Interviewer: The target is a blue (type 1) copper domain-containing protein from Prochlorococcus, possibly just one domain of it: MRSLLLLPLLLGFSFPANAKSETYFIDVSAESIENYILSGKDKNGSVSGNDPTVTVNKGDTIVFNVDAFSHPFYIKTEFSRGGGDQVTKGTLSGNPGTQDGKLSWNTTGVSAGKYYYVCSPHAPFGMGGSIIVE

The starting binder is a nanobody: QVQLVESGGALVQPGGSLRLSCAASGFTFSIYMMRWYRQAPGKEREWVAGIAGRPGDTKYEDSVKGRFTISRDDARNTVYLQMNSLKPEDTAVYYCAKRAFGPNSRNYLYWGQGTQVTVSS

In silico complex, binder last:
């Protein structure tokens, strides 16, 4: 009878070398009812132009510095009109619907997926873009 | 190409009123924010008022609040500045402006030729 000594497989708990949460800063402006203009950075580098996609890792924080008179800025689960459908996971800091101020989203506890920044009255004109949490 | 043409500037006495007009062409006027600026002799050009595209929200520089009213007629591609209770410090060339498109053009404005407003006894 061969006794098989099962050596315990030491499954080391390995965290990625850069498991730290990042904070990204994005300036938001608008000149038309059809789009925001963003300028800043995300996990992929530069974010700029009309309604660009913003991509972050779960646990990152996005700080939107809004200067978009007449364009209330929301972070939402749907690309919809109005103040409804706002994200309920993670932590929002600042004032949802701001036209002149900060709105930040800490994505700790947020499921990977697609979210949106949206102008509440101008969603029907396509005013807003995607936030990808990976 | 964007074109902006201001009119209605004149010499008026203190306490008087003027209405400035700006005819716009070369872009979809009704969706864009329009602005008035002014430049007094020897001074930098300063923002006076703005009006958003639909629904047409307005914003004013503090020194003109309650005296000036910006409005727009989207059917005529025209923005207006109604100036009441005029003061000598309102003396300037008044410019209609549209900001250029995109983040690389944030500080670039299209201007008209301007219209002279002089408030003097």
């Amino acid at each position: 009878m061969r006794s098989l000594l099962l050596l315990p497989l030491l499954l080391g708990f390995s965290f990625p070398a850069n498991a730290k949460s990042e904070t990204y800063f994005i300036d938001v402006s608008a000149e038309s009812i059809e789009n925001y203009i963003l300028s800043g950075k995300d996990k992929n580098g530069s974010v700029s132009g009309n309604d660009p996609t913003v991509t972050v890792n779960k646990g990152d924080t996005i700080v939107f510095n809004v200067d978009a008179f007449s364009h209330p800025f929301y972070i939402k689960t749907e690309f919809s009109r109005g103040g409804g459908d706002q994200v309920t996971k993670g932590t929002l800091s600042g004032n949802p619907g701001t036209q002149d101020g900060k709105l930040s989203w800490n994505t700790t506890g947020v499921s990977a997926g697609k979210y949106y920044y949206v102008c509440s009255p101008h969603a029907p004109f396509g005013m807003g873009g995607s936030i990808i949490v990976e | 190409q964007v074109q902006l043409v201001e009119s209605g500037g004149a010499l008026v006495q203190p306490g008087g009123s003027l209405r400035l007009s700006c005819a716009a062409s070369g872009f979809t006027f009704s969706i864009y924010m329009m602005r008035w600026y002014r430049q007094a002799p020897g001074k930098e050009r300063e923002w006076v008022a703005g009006i958003a595209g639909r629904p047409g929200d307005t914003k004013y520089e503090d020194s003109v609040k309650g005296r000036f009213t910006i409005s727009r007629d989207d059917a005529r591609n025209t923005v207006y500045l109604q100036m009441n209770s005029l003061k000598p410090e309102d003396t300037a060339v008044y410019y209609c402006a549209k900001r250029a498109f995109g983040p690389n053009s944030r500080n670039y404005l299209y201007w008209g030729q301007g219209t002279q407003v002089t408030v003097s006894s």

How does it sit?

Designer: All structures and outcomes here are computed, not measured. Numbering runs sequentially along each chain, without an antibody scheme. The binder's CDR1 lies along target Glu31 to Glu34, making backbone hydrogen bonds and a salt bridge. CDR2 meets target Phe69, Ser70 and His122, while CDR3 also reaches Glu31.

Interviewer: What does P103A do, in CDR3?

Designer: Binder Pro103 has no steady target contact. The substitution is predicted to be beneficial, and this candidate becomes the working design. Alanine only grazes target Ser48, so the gain may come from freeing the loop of proline's constraint.

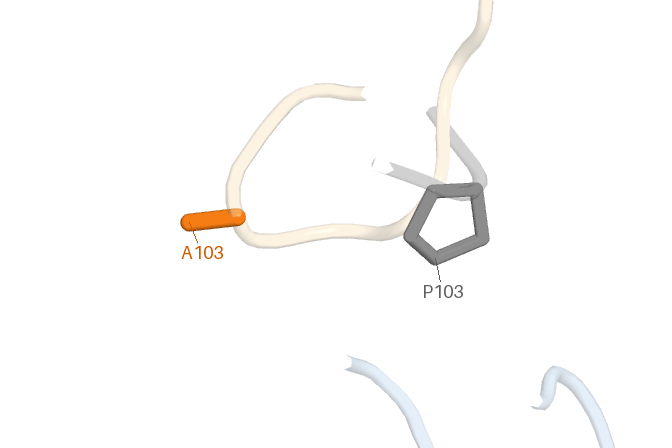
P103A, with the old side chain gray and the new one orange; target residues, blue in close-ups, are too distant to appear here. Each close-up shows one of several predicted models, with close polar atoms joined by dashes; the description keeps to bonds found in a majority of the models.

Interviewer: And Y32F, in CDR1?

Designer: Binder Tyr32 rests against target Glu31 and Ser32. Predicted binding is weaker, so tyrosine stays. Phenylalanine keeps those contacts, though binder Ser105 loses a hydrogen bond to the backbone of target Leu38. The tyrosine hydroxyl may suit these polar surroundings.

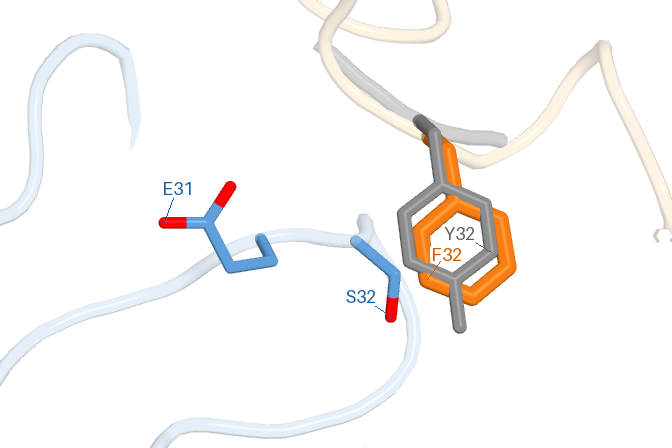
Y32F beside target Glu31 and Ser32.

Interviewer: What about F101D, in CDR3?

Designer: Binder Phe101 lies against target Glu31 and Ile37. The change is predicted to be neutral and is not kept. Aspartate brushes target Ser32, Asn35, Ile37 and Asn50, and binder Ser105 loses its bonds to the target backbone. The aromatic ring seems dispensable.

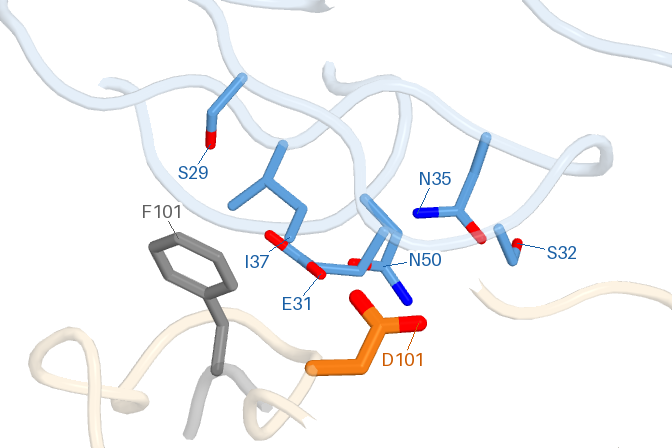
F101D among target Glu31, Ser32, Asn35, Ile37 and Asn50.

Interviewer: How does K59E fare, in CDR2?

Designer: Binder Lys59 leans on target Phe69. Predicted affinity is far lower, and the candidate cannot be placed reliably on the target. Lysine's long hydrocarbon stem may cover the ring better, and glutamate also puts a negative charge near binder Asp57.

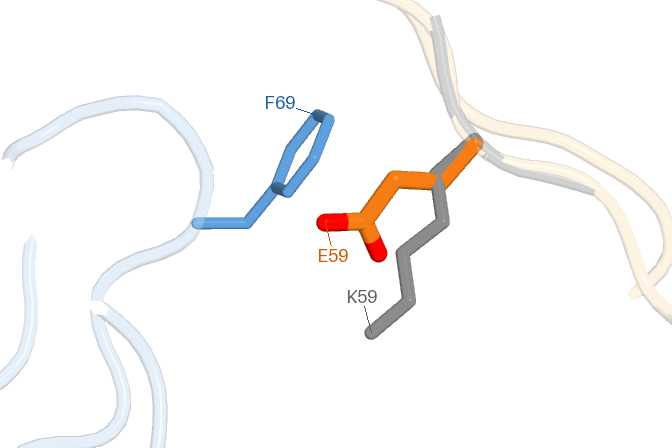
K59E, overlaid on the earlier pose, with target Phe69.

Interviewer: What happens with M33Y, in CDR1?

Designer: Binder Met33 makes a backbone-to-backbone hydrogen bond with target Glu31 and touches Phe69. Tyrosine is predicted to be strongly deleterious. No convincing binding arrangement emerges, perhaps because a rigid ring cannot fit where flexible methionine does.

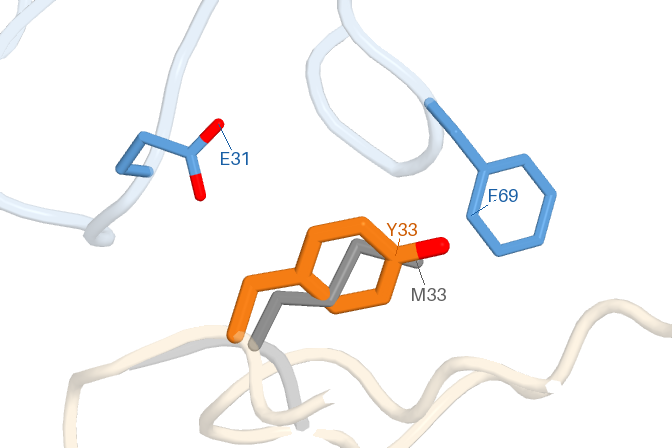
M33Y with target Glu31 and Phe69.

Interviewer: And R99L, in CDR3?

Designer: Binder Arg99 sits against target Glu31. Leucine lowers predicted affinity, so arginine remains. Leucine still touches that glutamate, while binder Ser105 loses its target hydrogen bonds. A likely cost is the removal of positive charge beside an acidic side chain.

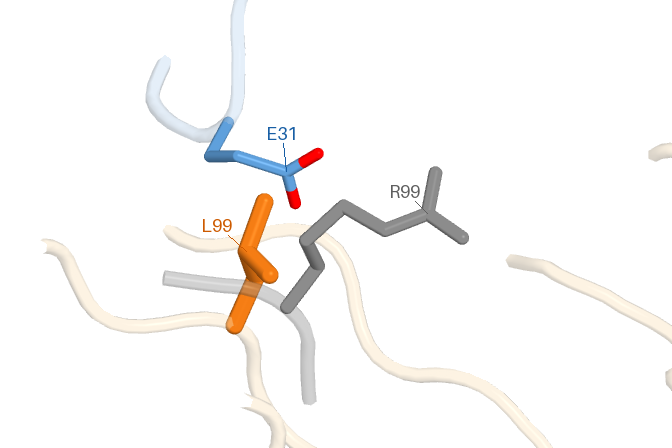
R99L next to target Glu31.

Interviewer: What does P55L do, in CDR2?

Designer: Binder Pro55 just reaches target His122. This candidate has weaker predicted binding and is set aside. Leucine settles against target Pro121 and His122, and binder Arg54 gains contact with target Ile33, but the hydrogen bond from the Arg54 backbone to His122 disappears. Proline may shape the loop for that bond, and extra packing apparently does not compensate.

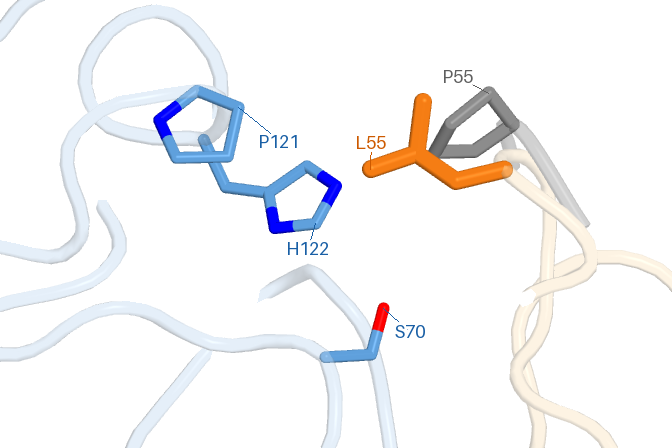
P55L with target Ser70, Pro121 and His122.

Interviewer: How about S105T, in CDR3?

Designer: Binder Ser105 hydrogen-bonds to the backbone of target Leu38 and Gly49. Predicted affinity is about the same, and serine stays. Threonine has no consistent target contact, which suggests that those bonds contribute little and that losing them is a poor explanation for Y32F or R99L.

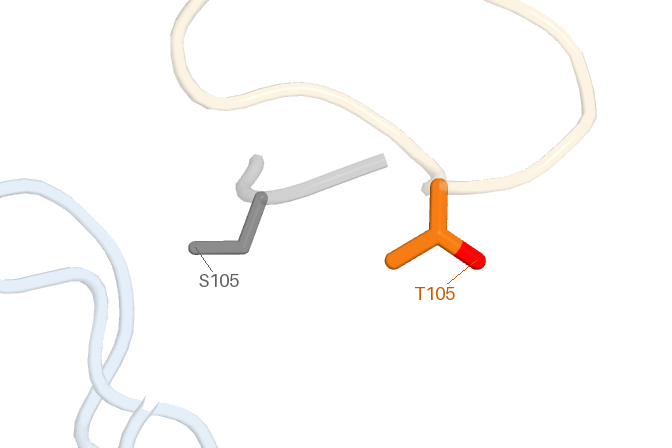
S105T, with the old binder overlaid on the new pose and no target residue near enough to draw.

Interviewer: What about F101N?

Designer: Binder Phe101 still contacts target Glu31 and Ile37. With asparagine, predicted binding is stronger, and the substitution joins P103A in the working design. Asn101 hydrogen-bonds to target Asn35, and the backbone of binder Gly102 bonds to target Asn50. Binder Ser105 loses its bonds, and binder Met33 no longer rests on target Phe69. An amide can donate as well as accept hydrogen bonds and carries no charge near target Glu31, which may explain its advantage over aspartate.

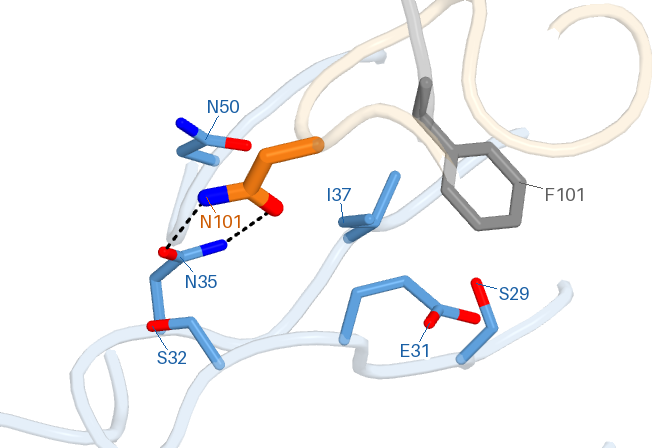
F101N among target Glu31, Ser32, Asn35, Ile37 and Asn50.

Interviewer: And M33G, back in CDR1?

Designer: Binder Met33 now holds target Glu31 through its backbone bond. Predicted binding is much weaker with glycine, and no dependable pose is found. The contacts alone do not explain this, since glycine could make the same bond. As tyrosine also fares badly, a medium-sized, flexible side chain may be needed to support the loop.

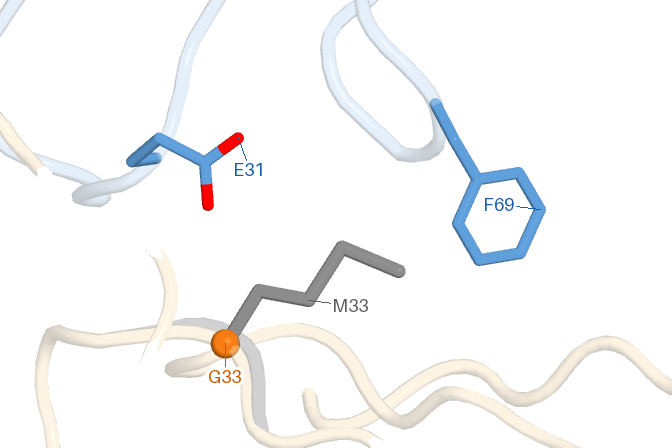
M33G, overlaid on the earlier pose, with target Glu31 and Phe69.

Interviewer: What comes of G53I, in CDR2?

Designer: Binder Gly53 lightly touches target Ile33. The substitution is predicted to be highly deleterious, leaving the binder's placement uncertain. There may be no room for a branched side chain, or the turn may need backbone angles that favor glycine.

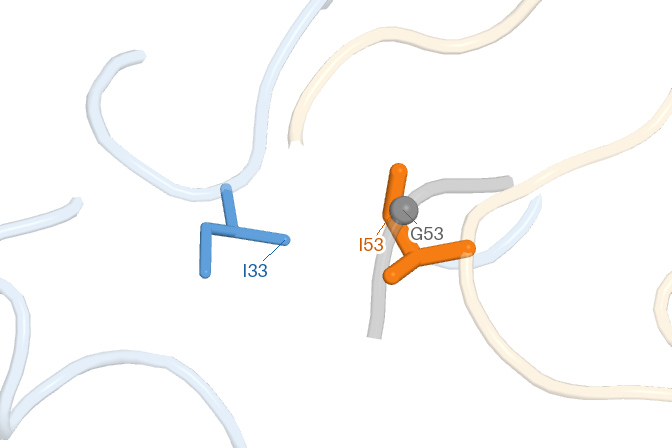
G53I beside target Ile33.

Interviewer: How does I31T fare, in CDR1?

Designer: Binder Ile31 lies across target Ser32, Ile33 and Glu34, with a backbone-to-backbone hydrogen bond to Ile33. Predicted affinity is far lower, so isoleucine stays. Threonine keeps the bond and the contact with target Ile33 but loses the flanking contacts. The smaller, more polar side chain probably covers too little of this loop.

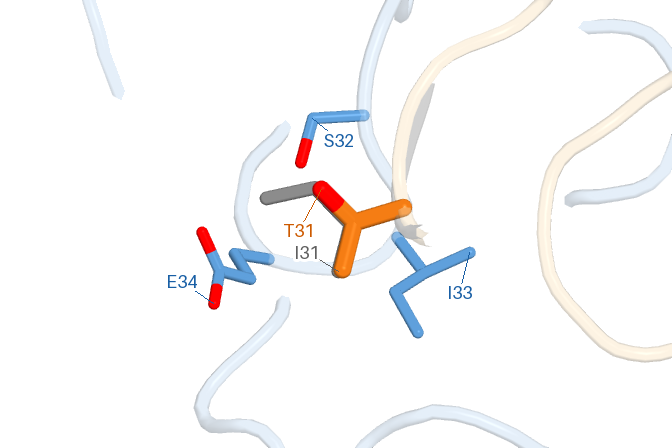
I31T against target Ser32, Ile33 and Glu34.

Interviewer: And D57E, in CDR2?

Designer: Binder Asp57 contacts target Phe69 and Ser70, hydrogen-bonding to the serine. Glutamate is predicted to be neutral, and the working design keeps aspartate. The same interactions persist, so the site seems to accommodate either length of acidic side chain.

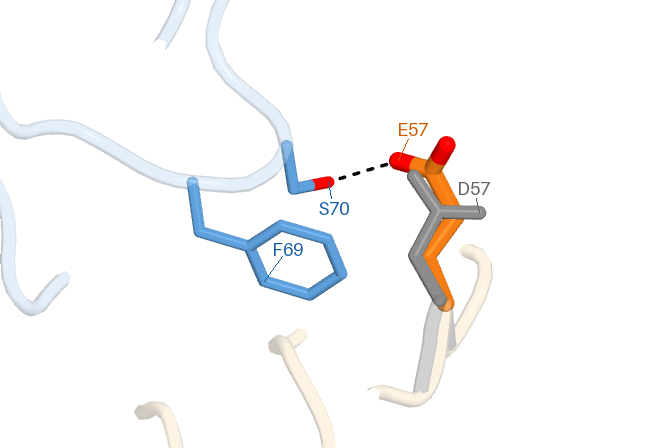
D57E with target Phe69 and Ser70.

Interviewer: What does P55I do?

Designer: Binder Pro55 now skims target Ser70 and His122. Predicted binding is weaker, and proline is retained. Isoleucine makes no lasting target contact, and the backbone bond from binder Arg54 to target His122 is lost again. Leucine and isoleucine share that loss, supporting the idea that proline positions its neighbor.

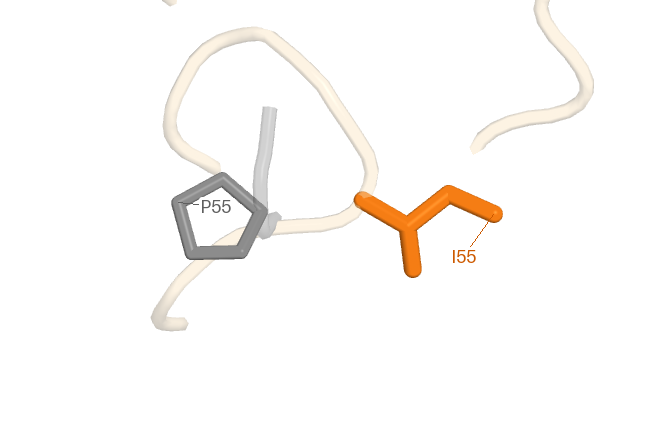
P55I, with the old binder overlaid on the new pose and no target residue within drawing range.

Interviewer: What about A52L, also in CDR2?

Designer: In the working design, binder Ala52 makes only glancing contact with target Ser70. Leucine gives much lower predicted affinity, and the candidate has no well-defined pose. Its bulk probably crowds the target loop around Phe69 and Ser70, so light contact need not mean spare room.

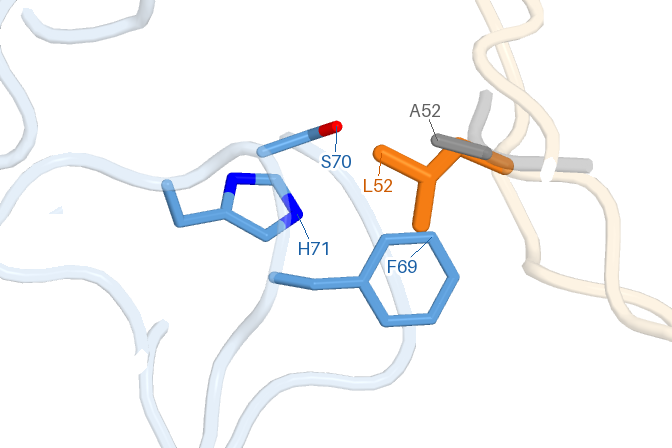
A52L near target Phe69, Ser70 and His71.

Interviewer: And R35G, in CDR1?

Designer: Binder Arg35 forms a salt bridge with target Glu31. Replacing it is predicted to be severely deleterious, and no trustworthy complex results. Glycine removes both the charge and the long side chain, which likely anchor the binder on that glutamate.

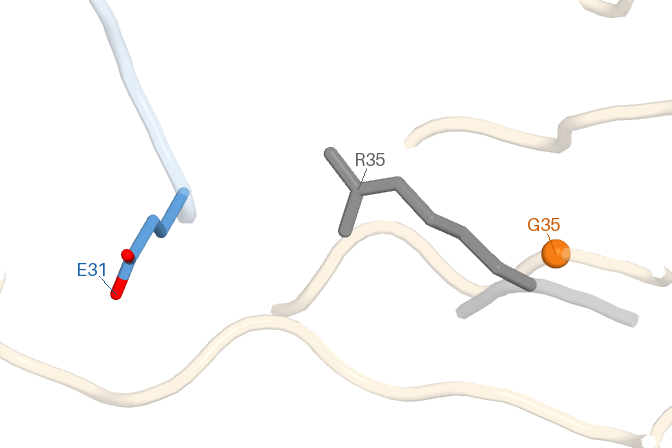
R35G beside target Glu31.

Interviewer: Which candidate ranks highest overall?

Designer: The one carrying P103A and F101N. Its predicted binding is far stronger than the starting design's, with moderate confidence in the modelled interface. Its sequence is: QVQLVESGGALVQPGGSLRLSCAASGFTFSIYMMRWYRQAPGKEREWVAGIAGRPGDTKYEDSVKGRFTISRDDARNTVYLQMNSLKPEDTAVYYCAKRANGANSRNYLYWGQGTQVTVSS

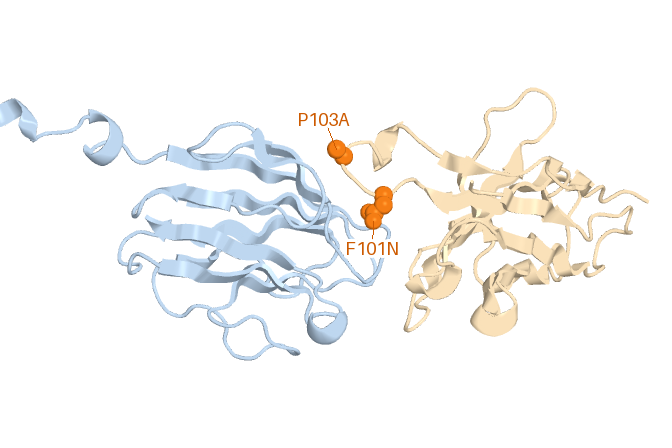
The whole final complex, with the target pale blue, the binder pale orange and the side chains of P103A and F101N as orange spheres.

Interviewer: So what does this target want from a binder?

Designer: The predictions favor positive charge around target Glu31, where binder Arg35 and Arg99 both form salt bridges in the final design. Along target Glu31 to Glu34, they favor the binder's hydrophobic Ile31, hydroxyl-bearing Tyr32 and flexible Met33, with backbone hydrogen bonds joining the chains.

In CDR2, they favor small residues at 52 and 53, proline at 55 to present the Arg54 backbone to target His122, either acidic residue at 57 for target Ser70, and lysine at 59 against target Phe69. In CDR3, they prefer a neutral amide at 101 facing target Asn35 and alanine over proline at 103, while serine or threonine serves at 105.

They argue against removing the arginines around target Glu31, reversing the charge at binder position 59, adding bulk at 52 or 53, trading Ile31 for threonine or Met33 for glycine or tyrosine, and gaining hydrophobic contact at the expense of the backbone bond to target His122.